Substitutions in a minibinder against orotate phosphoribosyltransferase

The binder covers a patch of orotate phosphoribosyltransferase made of tyrosine-bearing strands, neighbouring polar loops and a short stretch of helix. The 72-residue starting design meets this surface with two strands, nearby loops and its first helix.

Target sequence: MSKERIADILLDIGAVTLSPQKPYRYASGILSPIYTDCRLLMSHVKEREEVIDAFEKVLREGVGLQNVDCLAAVASSGIPHAAWLAERIKKPMVYVRKEEKEHGKQNLIEGRLEKNARVVVIEDLVSQGGSSLNAVKAAKAAGAKPTHCVVIFTYQMPKSVEGFKAEGVELIPLTDITTLVKRATAKKIISKEQEGVVLEWTQDTAGWGKKKGFE

Starting binder: GPIDVTVRRASDGEWAIQLFDAADGEDILDNKALMRAILRLARRMVANAGDEDDGALYRRIQREAEELVRRF

Predicted structure:
């Protein structure tokens, strides 16, 4: 399963949409030329199976199943994919709840995670990396050894690249924004010029809206 | 023309908010006061949600945004 095929799936089912001329406004206040909802995969059985096939290939051929003791899903959107994958590879799984201000920093892991377990974190999207790195840190705090994070889609943002490097965890994307915008151009969804506009956003999300004249 | 609002939850934990002219479906990017009001509403509701079901939260935010648009 190629990065291009995964990108095509995300575009074709509408899990990723691009609007570089009429950007989305996020509740955070950021303007974005991209909107991603990988949860749509749950409702597209054929495409979902191809994505899970790609996850399985990474675990068997990239990480090596002998190096995997447990999967850790990032809640909530990572849980279905991790469950389907765990069934295919016959490995245990846990999931990691988000840390929220009202609930404090209590034990975030649901399920049983053994000390020294080698963990692969499963996520649907890595943007800045906050949720995935929270799961890495939670696994480490429990005494486990997260080695990899496997994600359907990454925006390749500098903060996420730096964050996974700092934690000593390898991020393995099934596809990425560079591949996806090239596929979107090939499909005539965006122009070649607009491809560059989207990629600029991933490198400066806070400044992009002003630089492009939307603010 | 009347304004439509959509609120959609994204995979990165963001909530995407768009305004449209109901008559022609065109995005309304220049109604900054209305957009700021909706963004404040969405941020507040997300922050106060606790462990509310995501589907219920999404539908509640959408309804409140629609009501705010009607009052504006």
């Amino acid at each position: 399963m190629s990065k291009e095929r995964i990108a095509d799936i995300l575009l074709d089912i509408g899990a990723v949409t691009l609007s570089p001329q009429k950007p989305y406004r996020y509740a955070s206040g950021i303007l974005s030329p991209i909107y991603t909802d990988c949860r749509l995969l749950m409702s597209h059985v054929k495409e979902r199976e191809e994505v899970i096939d790609a996850f399985e290939k990474v675990l068997r051929e990239g990480v090596g199943l002998q190096n995997v003791d447990c999967l850790a899903a990032v809640a909530s959107s990572g849980i279905p994919h991790a469950a389907w994958l765990a069934e295919r590879i016959k490995k245990p799984m846990v999931y990691v709840r988000k840390e929220e201000k009202e609930h404090g920093k209590q034990n975030l892991i649901e399920g049983r995670l053994e000390k020294n377990a080698r963990v692969v974190v499963i996520e649907d999207l890595v943007s800045q990396g906050g949720s995935s790195l929270n799961a890495v840190k939670a696994a480490k705090a429990a005494g486990a050894k997260p080695t990899h994070c496997v994600v359907i889609f990454t925006y390749q943002m500098p903060k996420s690249v730096e964050g996974f490097k700092a934690e000593g965890v390898e991020l393995i994307p099934l596809t990425d924004i560079t591949t996806l915008v090239k596929r979107a151009t090939a499909k005539k969804i965006i122009s070649k010029e607009q491809e560059g506009v989207v990629l600029e956003w991933t490198q400066d999300t806070a400044g992009w809206g002003k630089k492009k004249g939307f603010e | 023309g009347p304004i439509d609002v959509t609120v959609r939850r994204a995979s990165d934990g963001e909530w995407a908010i768009q305004l449209f002219d109901a008559a022609d479906g065109e995005d309304i990017l220049d109604n900054k006061a209305l957009m700021r009001a909706i963004l404040r509403l969405a941020r507040r509701m997300v922050a106060n949600a606790g462990d509310e079901d995501d589907g219920a939260l999404y539908r509640r935010i959408q309804r409140e945004a629609e009501e705010l648009v009607r009052r504006f």

All structures and binding effects here are inferred by computation, not observed in experiments. Each candidate is built on the best design so far, called the current lead, and compared with it. Residues belong to the binder unless marked as the target's.

1. Q: True or false: the W15Y and D27E candidate and the starting design are predicted to bind about equally? A: False; the candidate is predicted to bind far better and becomes the current lead. In strand 2, Tyr15 keeps tryptophan's backbone hydrogen bond to target Ala27. In a loop, Asp27 rested against target Lys22, whereas Glu27 has no stable partner here. Elsewhere, Asp54 gains a salt bridge to target Lys98, while Arg9, Asp12 and Gln18 lose packing. These shifts do not clearly explain so large a gain, and neither substitution can be credited alone.

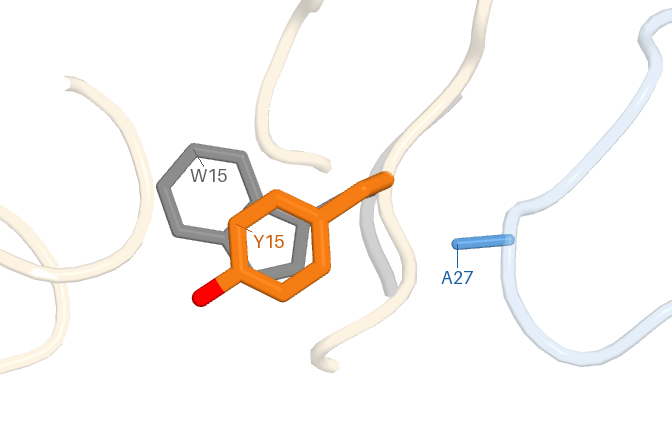
W15Y beside target Ala27, with the old side chain gray, the new one orange and the target blue. Here and below, any dashes link polar atoms that lie close in one sampled model; the description keeps to bonds found in a majority of the models.

2. Q: Is it correct to say that D51N outperforms the current lead? A: No; predicted binding is on par, and the lead stays. Loop residue Asp51 lies near the like charges of target Glu100 and Glu102, which neutral Asn51 only grazes. Any repulsion there appears to cost little.

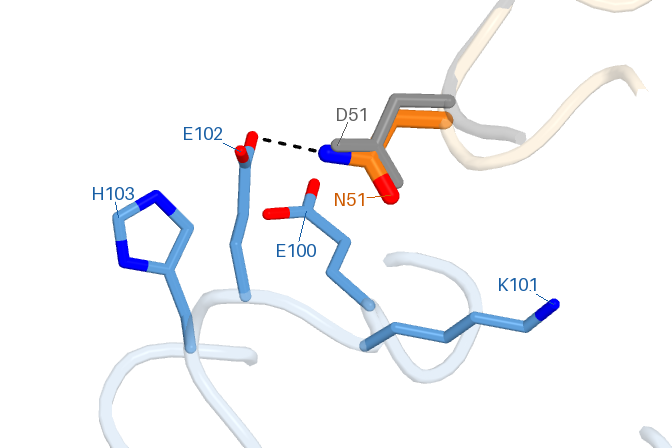
D51N near target Glu100, Lys101, Glu102 and His103.

3. Q: Is A10Y an upgrade? A: No, a large predicted downgrade. Ala10, in strand 1, sits against target Tyr35, and with tyrosine in its place the binder cannot be placed reliably. The space is probably too tight for an aromatic ring.

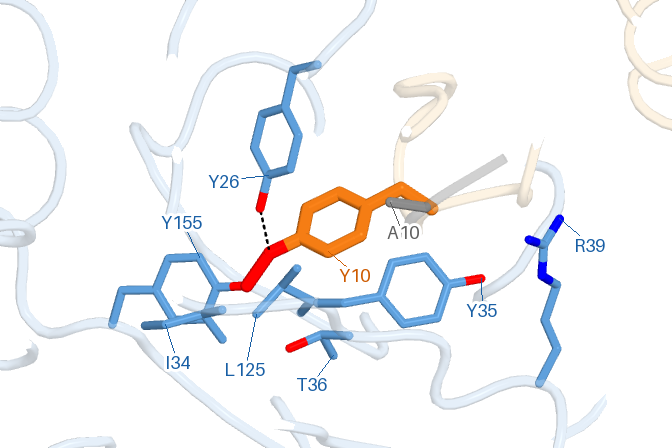
A10Y among target residues including Tyr26, Tyr35 and Leu125.

4. Q: True or false: Y58E leaves predicted binding about the same? A: False; it is predicted to bind better and is carried forward. Tyr58, in helix 2, has no lasting target contact, while Glu58 just reaches target Arg39. Opposite charges attract even without close packing, which may explain the gain.

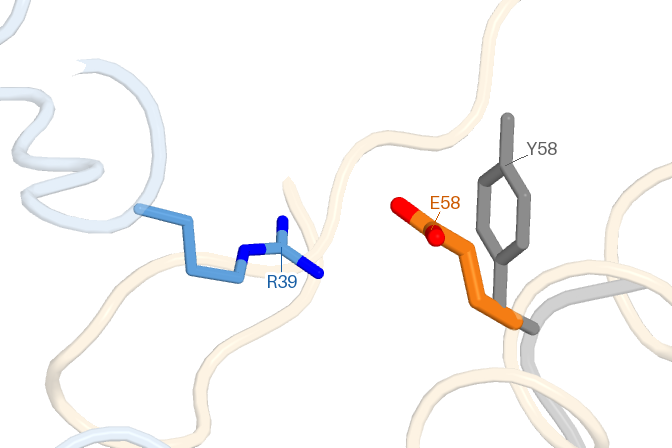
Y58E beside target Arg39.

5. Q: Does D12Y outperform the current lead? A: No; it is predicted to underperform and is dropped. Loop residue Asp12 brushes target Tyr26, Leu125, Ser127 and Tyr155, whereas Tyr12 brushes only the serine. The ring adds bulk without new packing, although such faint contacts leave the cause uncertain.

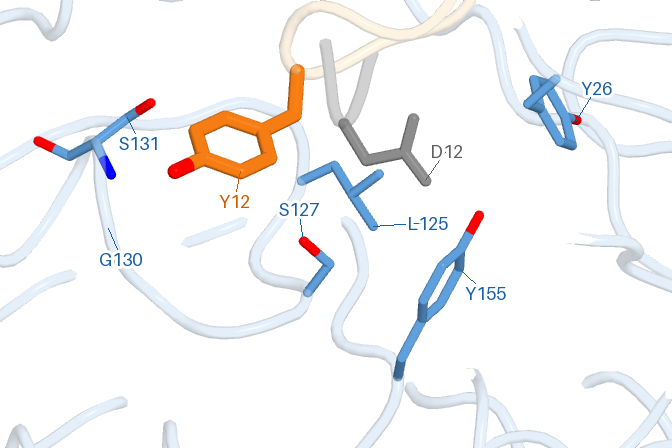
D12Y with nearby target residues including Tyr26, Leu125, Ser127 and Tyr155.

6. Q: Is E14D with L39Q an upgrade? A: Yes, a predicted upgrade, and both are kept. In strand 2, Glu14 lies against target Tyr26 and hydrogen-bonds to target Ser28. The shorter Asp14 retains these contacts and adds bonds to the backbone of target Ala27 and Ser28. In helix 1, Leu39 only skims the surface, while Gln39 bonds to the backbone of target Tyr26 and rests on target Ala27. Arg43 also moves its bond from the backbone of target Ser28 to that of target Ala27. Both new side chains seem suited to this exposed backbone, but their contributions cannot be separated.

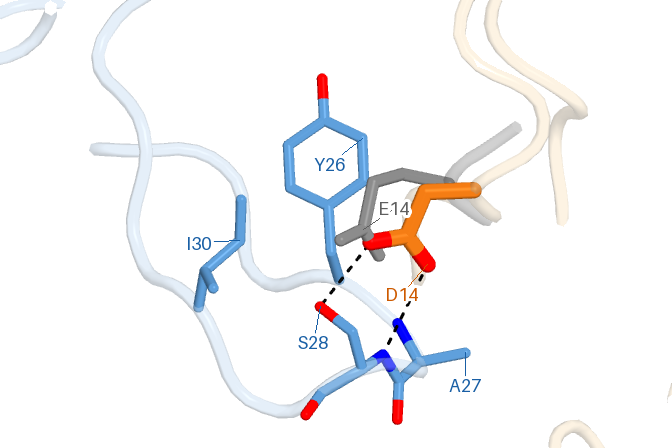
E14D beside target Tyr26, Ala27, Ser28 and Ile30.

7. Q: True or false: S11N with Q39L is predicted to match the current lead? A: False; modelled binding is worse, so neither is kept. In the loop between the strands, Asn11 preserves most of serine's hydrogen bonds but loses the side-chain bond to the backbone of target Thr36. Leu39 leans on target Arg25 and gives up glutamine's bond to target Tyr26. A salt bridge that Glu58 makes with target Arg39 in the lead also disappears. Either substitution could be responsible.

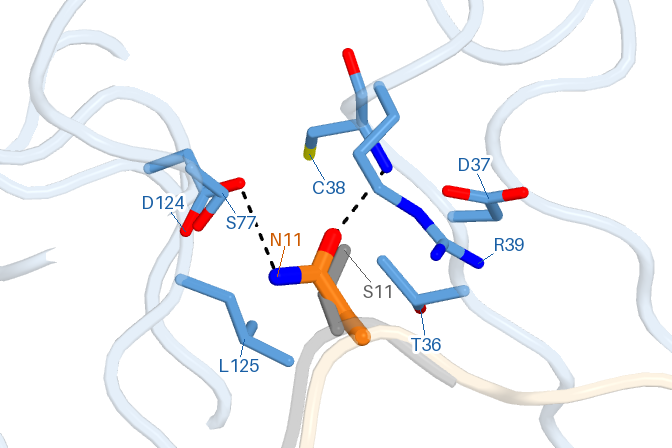
S11N among target residues including Thr36, Cys38, Asp124 and Leu125.

8. Q: Is it correct that R9D with I17T outperforms the current lead? A: No; it is predicted to underperform by a wide margin. In strand 1, the backbone of Arg9 bonds to target Tyr35 and Arg39. In strand 2, Ile17 pairs backbone to backbone with target Arg25 and rests against target Ala27. The candidate yields no trustworthy complex, so contacts cannot show which substitution does the damage.

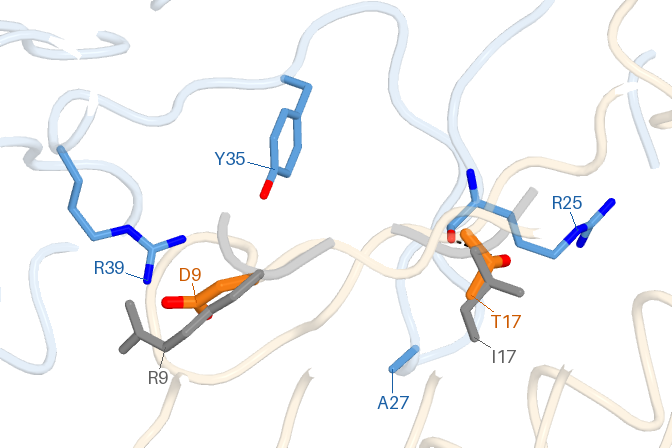
I17T and R9D with target Arg25, Ala27, Tyr35 and Arg39.

9. Q: Is D14Y an upgrade? A: No, a predicted downgrade. Tyr14 still lies against target Tyr26 but loses aspartate's hydrogen bonds to target Ala27 and Ser28. A ring apparently cannot replace a compact hydrogen-bond acceptor at this target loop.

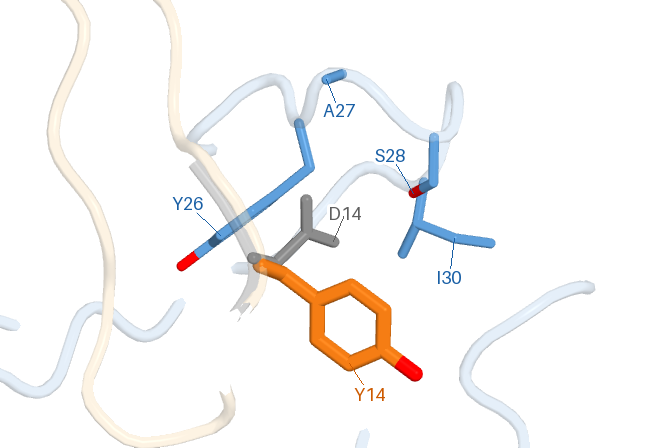
D14Y next to target Tyr26, Ala27, Ser28 and Ile30.

10. Q: True or false: I17E with G50K is expected to bind about as well as the current lead? A: False; it is expected to bind far worse. Loop residue Gly50 only grazes target Lys98 and Glu100, whereas Ile17 belongs to the strand pairing. No dependable binding geometry emerges. Placing a charge at position 17 is a plausible cause, though this pair does not isolate it.

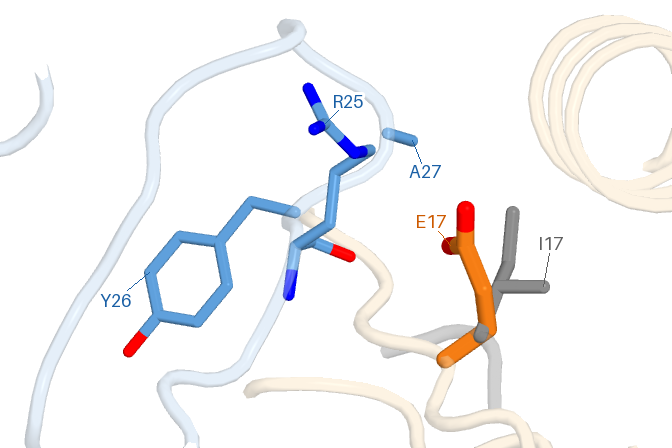
I17E beside target Arg25, Tyr26 and Ala27.

11. Q: Does I17K outperform the current lead? A: No; its predicted binding falls far short. With lysine replacing the isoleucine against target Ala27, the binder again has no reliable placement, this time from a single substitution. Together with the threonine and glutamate candidates, this suggests that a hydrophobic side chain supports the paired strand.

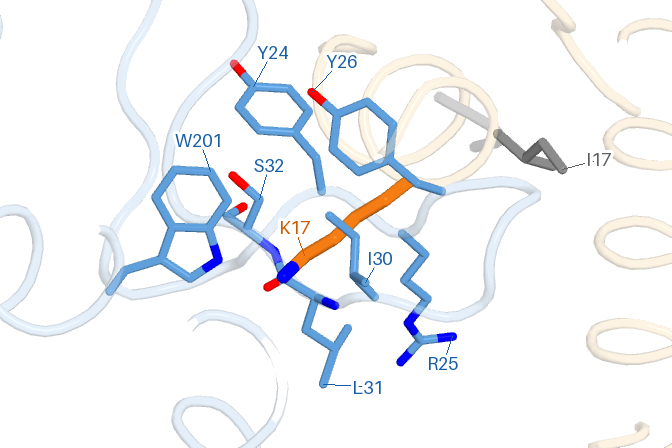
I17K laid onto the earlier design's pose, with target residues including Tyr24, Arg25 and Tyr26.

12. Q: Is R9A with K32H an upgrade? A: No, more of a predicted sidegrade, and the lead stays. Ala9 keeps the bonds to target Tyr35 and Arg39, which use the binder's backbone, so the arginine side chain seems dispensable. In helix 1, His32 loses only lysine's glancing contact with target Glu215.

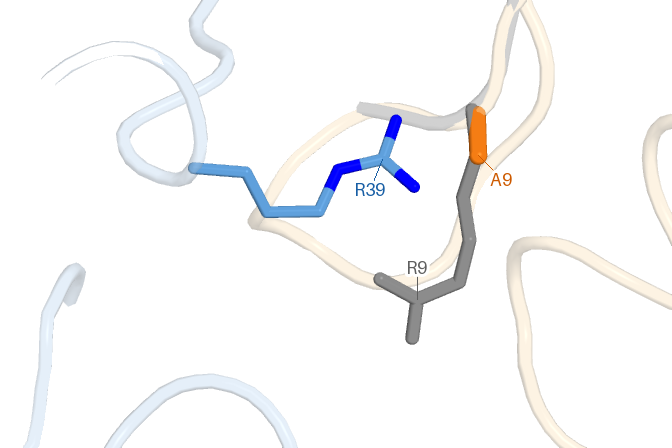
R9A beside target Arg39.

13. Q: True or false: I28V and the current lead are predicted to bind about equally? A: True, so the lead is unchanged. Loop residue Ile28 scarcely reaches target Arg25, and the shorter Val28 makes no persistent contact. Little seems to depend on that touch.

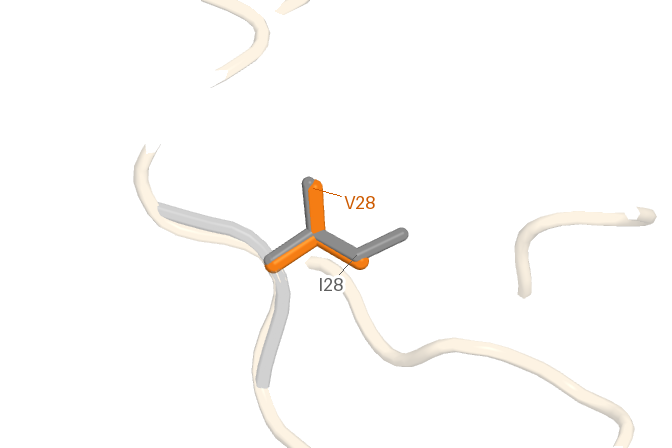
I28V, with no target residue close enough to be drawn.

14. Q: Is it correct that S11F with D14F outperforms the current lead? A: No; it is predicted to bind far worse. Ser11 hydrogen-bonds to target Thr36, Cys38 and Asp124, while Phe11 instead lies against target Leu125, Ser127 and Tyr155. Phe14 meets target Tyr26 and Ile30 but loses aspartate's bonds. Hydrophobic contact apparently fails to repay the combined loss of two polar anchors.

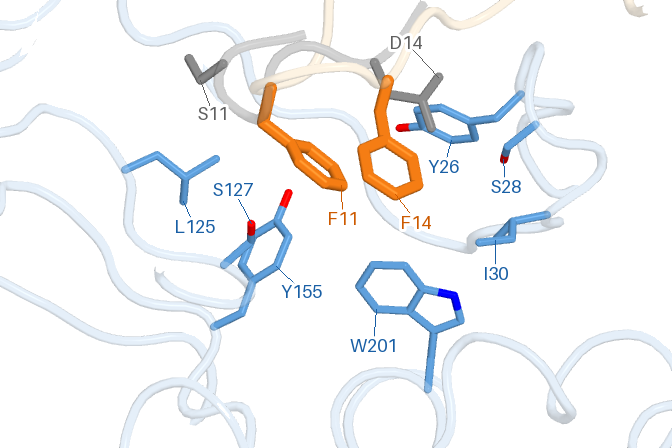
S11F and D14F with target residues including Tyr26, Ile30, Leu125 and Tyr155.

15. Q: Is S11I with M35E an upgrade? A: No, a large predicted downgrade. Ile11 loses serine's hydrogen bonds and sits against target Tyr26, Ser127, Tyr155 and Trp201, while Arg9 loses its bond to target Arg39. In helix 1, Glu35 keeps methionine's packing with target Arg25 and adds a salt bridge to it. Disruption around position 11 probably outweighs that bridge, although neither substitution is tested alone.

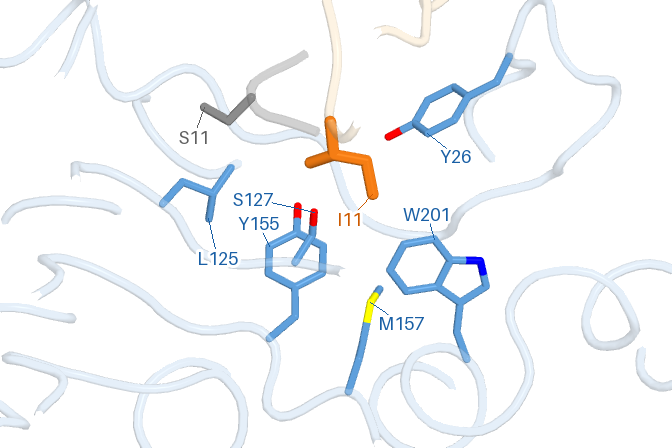
S11I, with the old binder laid onto the new pose, near target residues including Tyr26, Ser127, Tyr155 and Trp201.

16. Q: True or false: A10I with S11H is predicted to match the current lead? A: False; computed binding is worse. Ile10 keeps alanine's contact with target Tyr35 and adds target Tyr26. His11 trades serine's network for a hydrogen bond to target Ser127, and Arg9 loses its bond to target Tyr35. The larger pair may push this segment out of its seat.

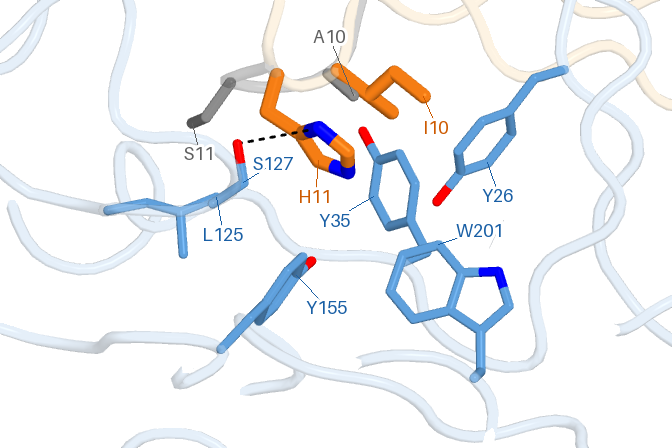
S11H and A10I, with the old binder laid onto the new pose, near target residues including Tyr26, Tyr35 and Ser127.

17. Q: Does R9D alone outperform the current lead? A: No; it is predicted to underperform. Asp9 keeps the backbone bond to target Tyr35 but loses the one to target Arg39, and Ser11 parts from target Thr36. Since alanine is tolerated here, aspartate probably disturbs the local geometry, despite carrying a charge opposite to that of the nearby target arginine.

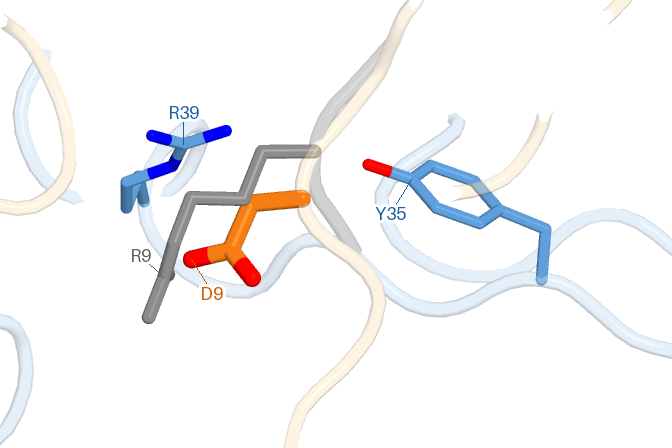
R9D beside target Tyr35 and Arg39.

The best design overall is candidate 6, which carries W15Y, D27E, Y58E, E14D and L39Q. It is predicted to bind far better than the start, and its interface is modelled with confidence.

Final binder: GPIDVTVRRASDGDYAIQLFDAADGEEILDNKALMRAIQRLARRMVANAGDEDDGALERRIQREAEELVRRF

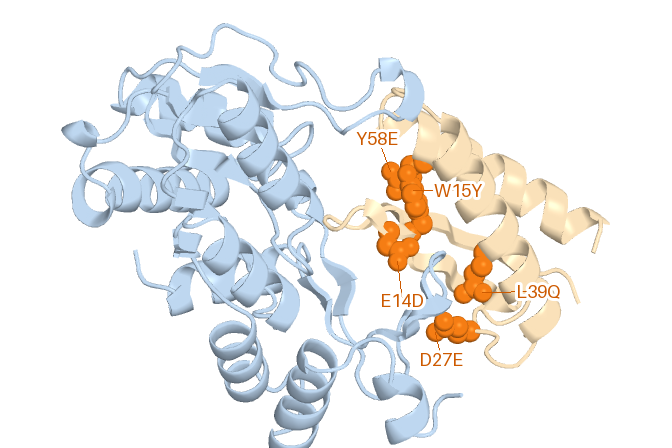
The final complex, with the target pale blue, the binder pale orange and side chains that differ from the start as orange spheres.

The predictions favor a binder that hydrogen-bonds to this target's exposed backbone. Tyr15 and Ile17 pair with target Ala27 and Arg25, and position 17 appears to need a hydrophobic side chain. A small polar Ser11 suits the site formed by target Thr36, Cys38 and Asp124, with a small Ala10 against target Tyr35 and position 9 contributing through its backbone. A short acceptor at 14 and an amide at 39 together engage target Tyr26 through Ser28, while acidic Asp54 and Glu58 complement target Lys98 and Arg39.

The predictions disfavor aromatic rings at binder positions 10, 12 and 14, larger residues at 11, aspartate at 9, and polar or charged residues at 17, although the evidence at 11 comes entirely from paired substitutions. The changes tried at peripheral positions 28, 32 and 51 make little predicted difference.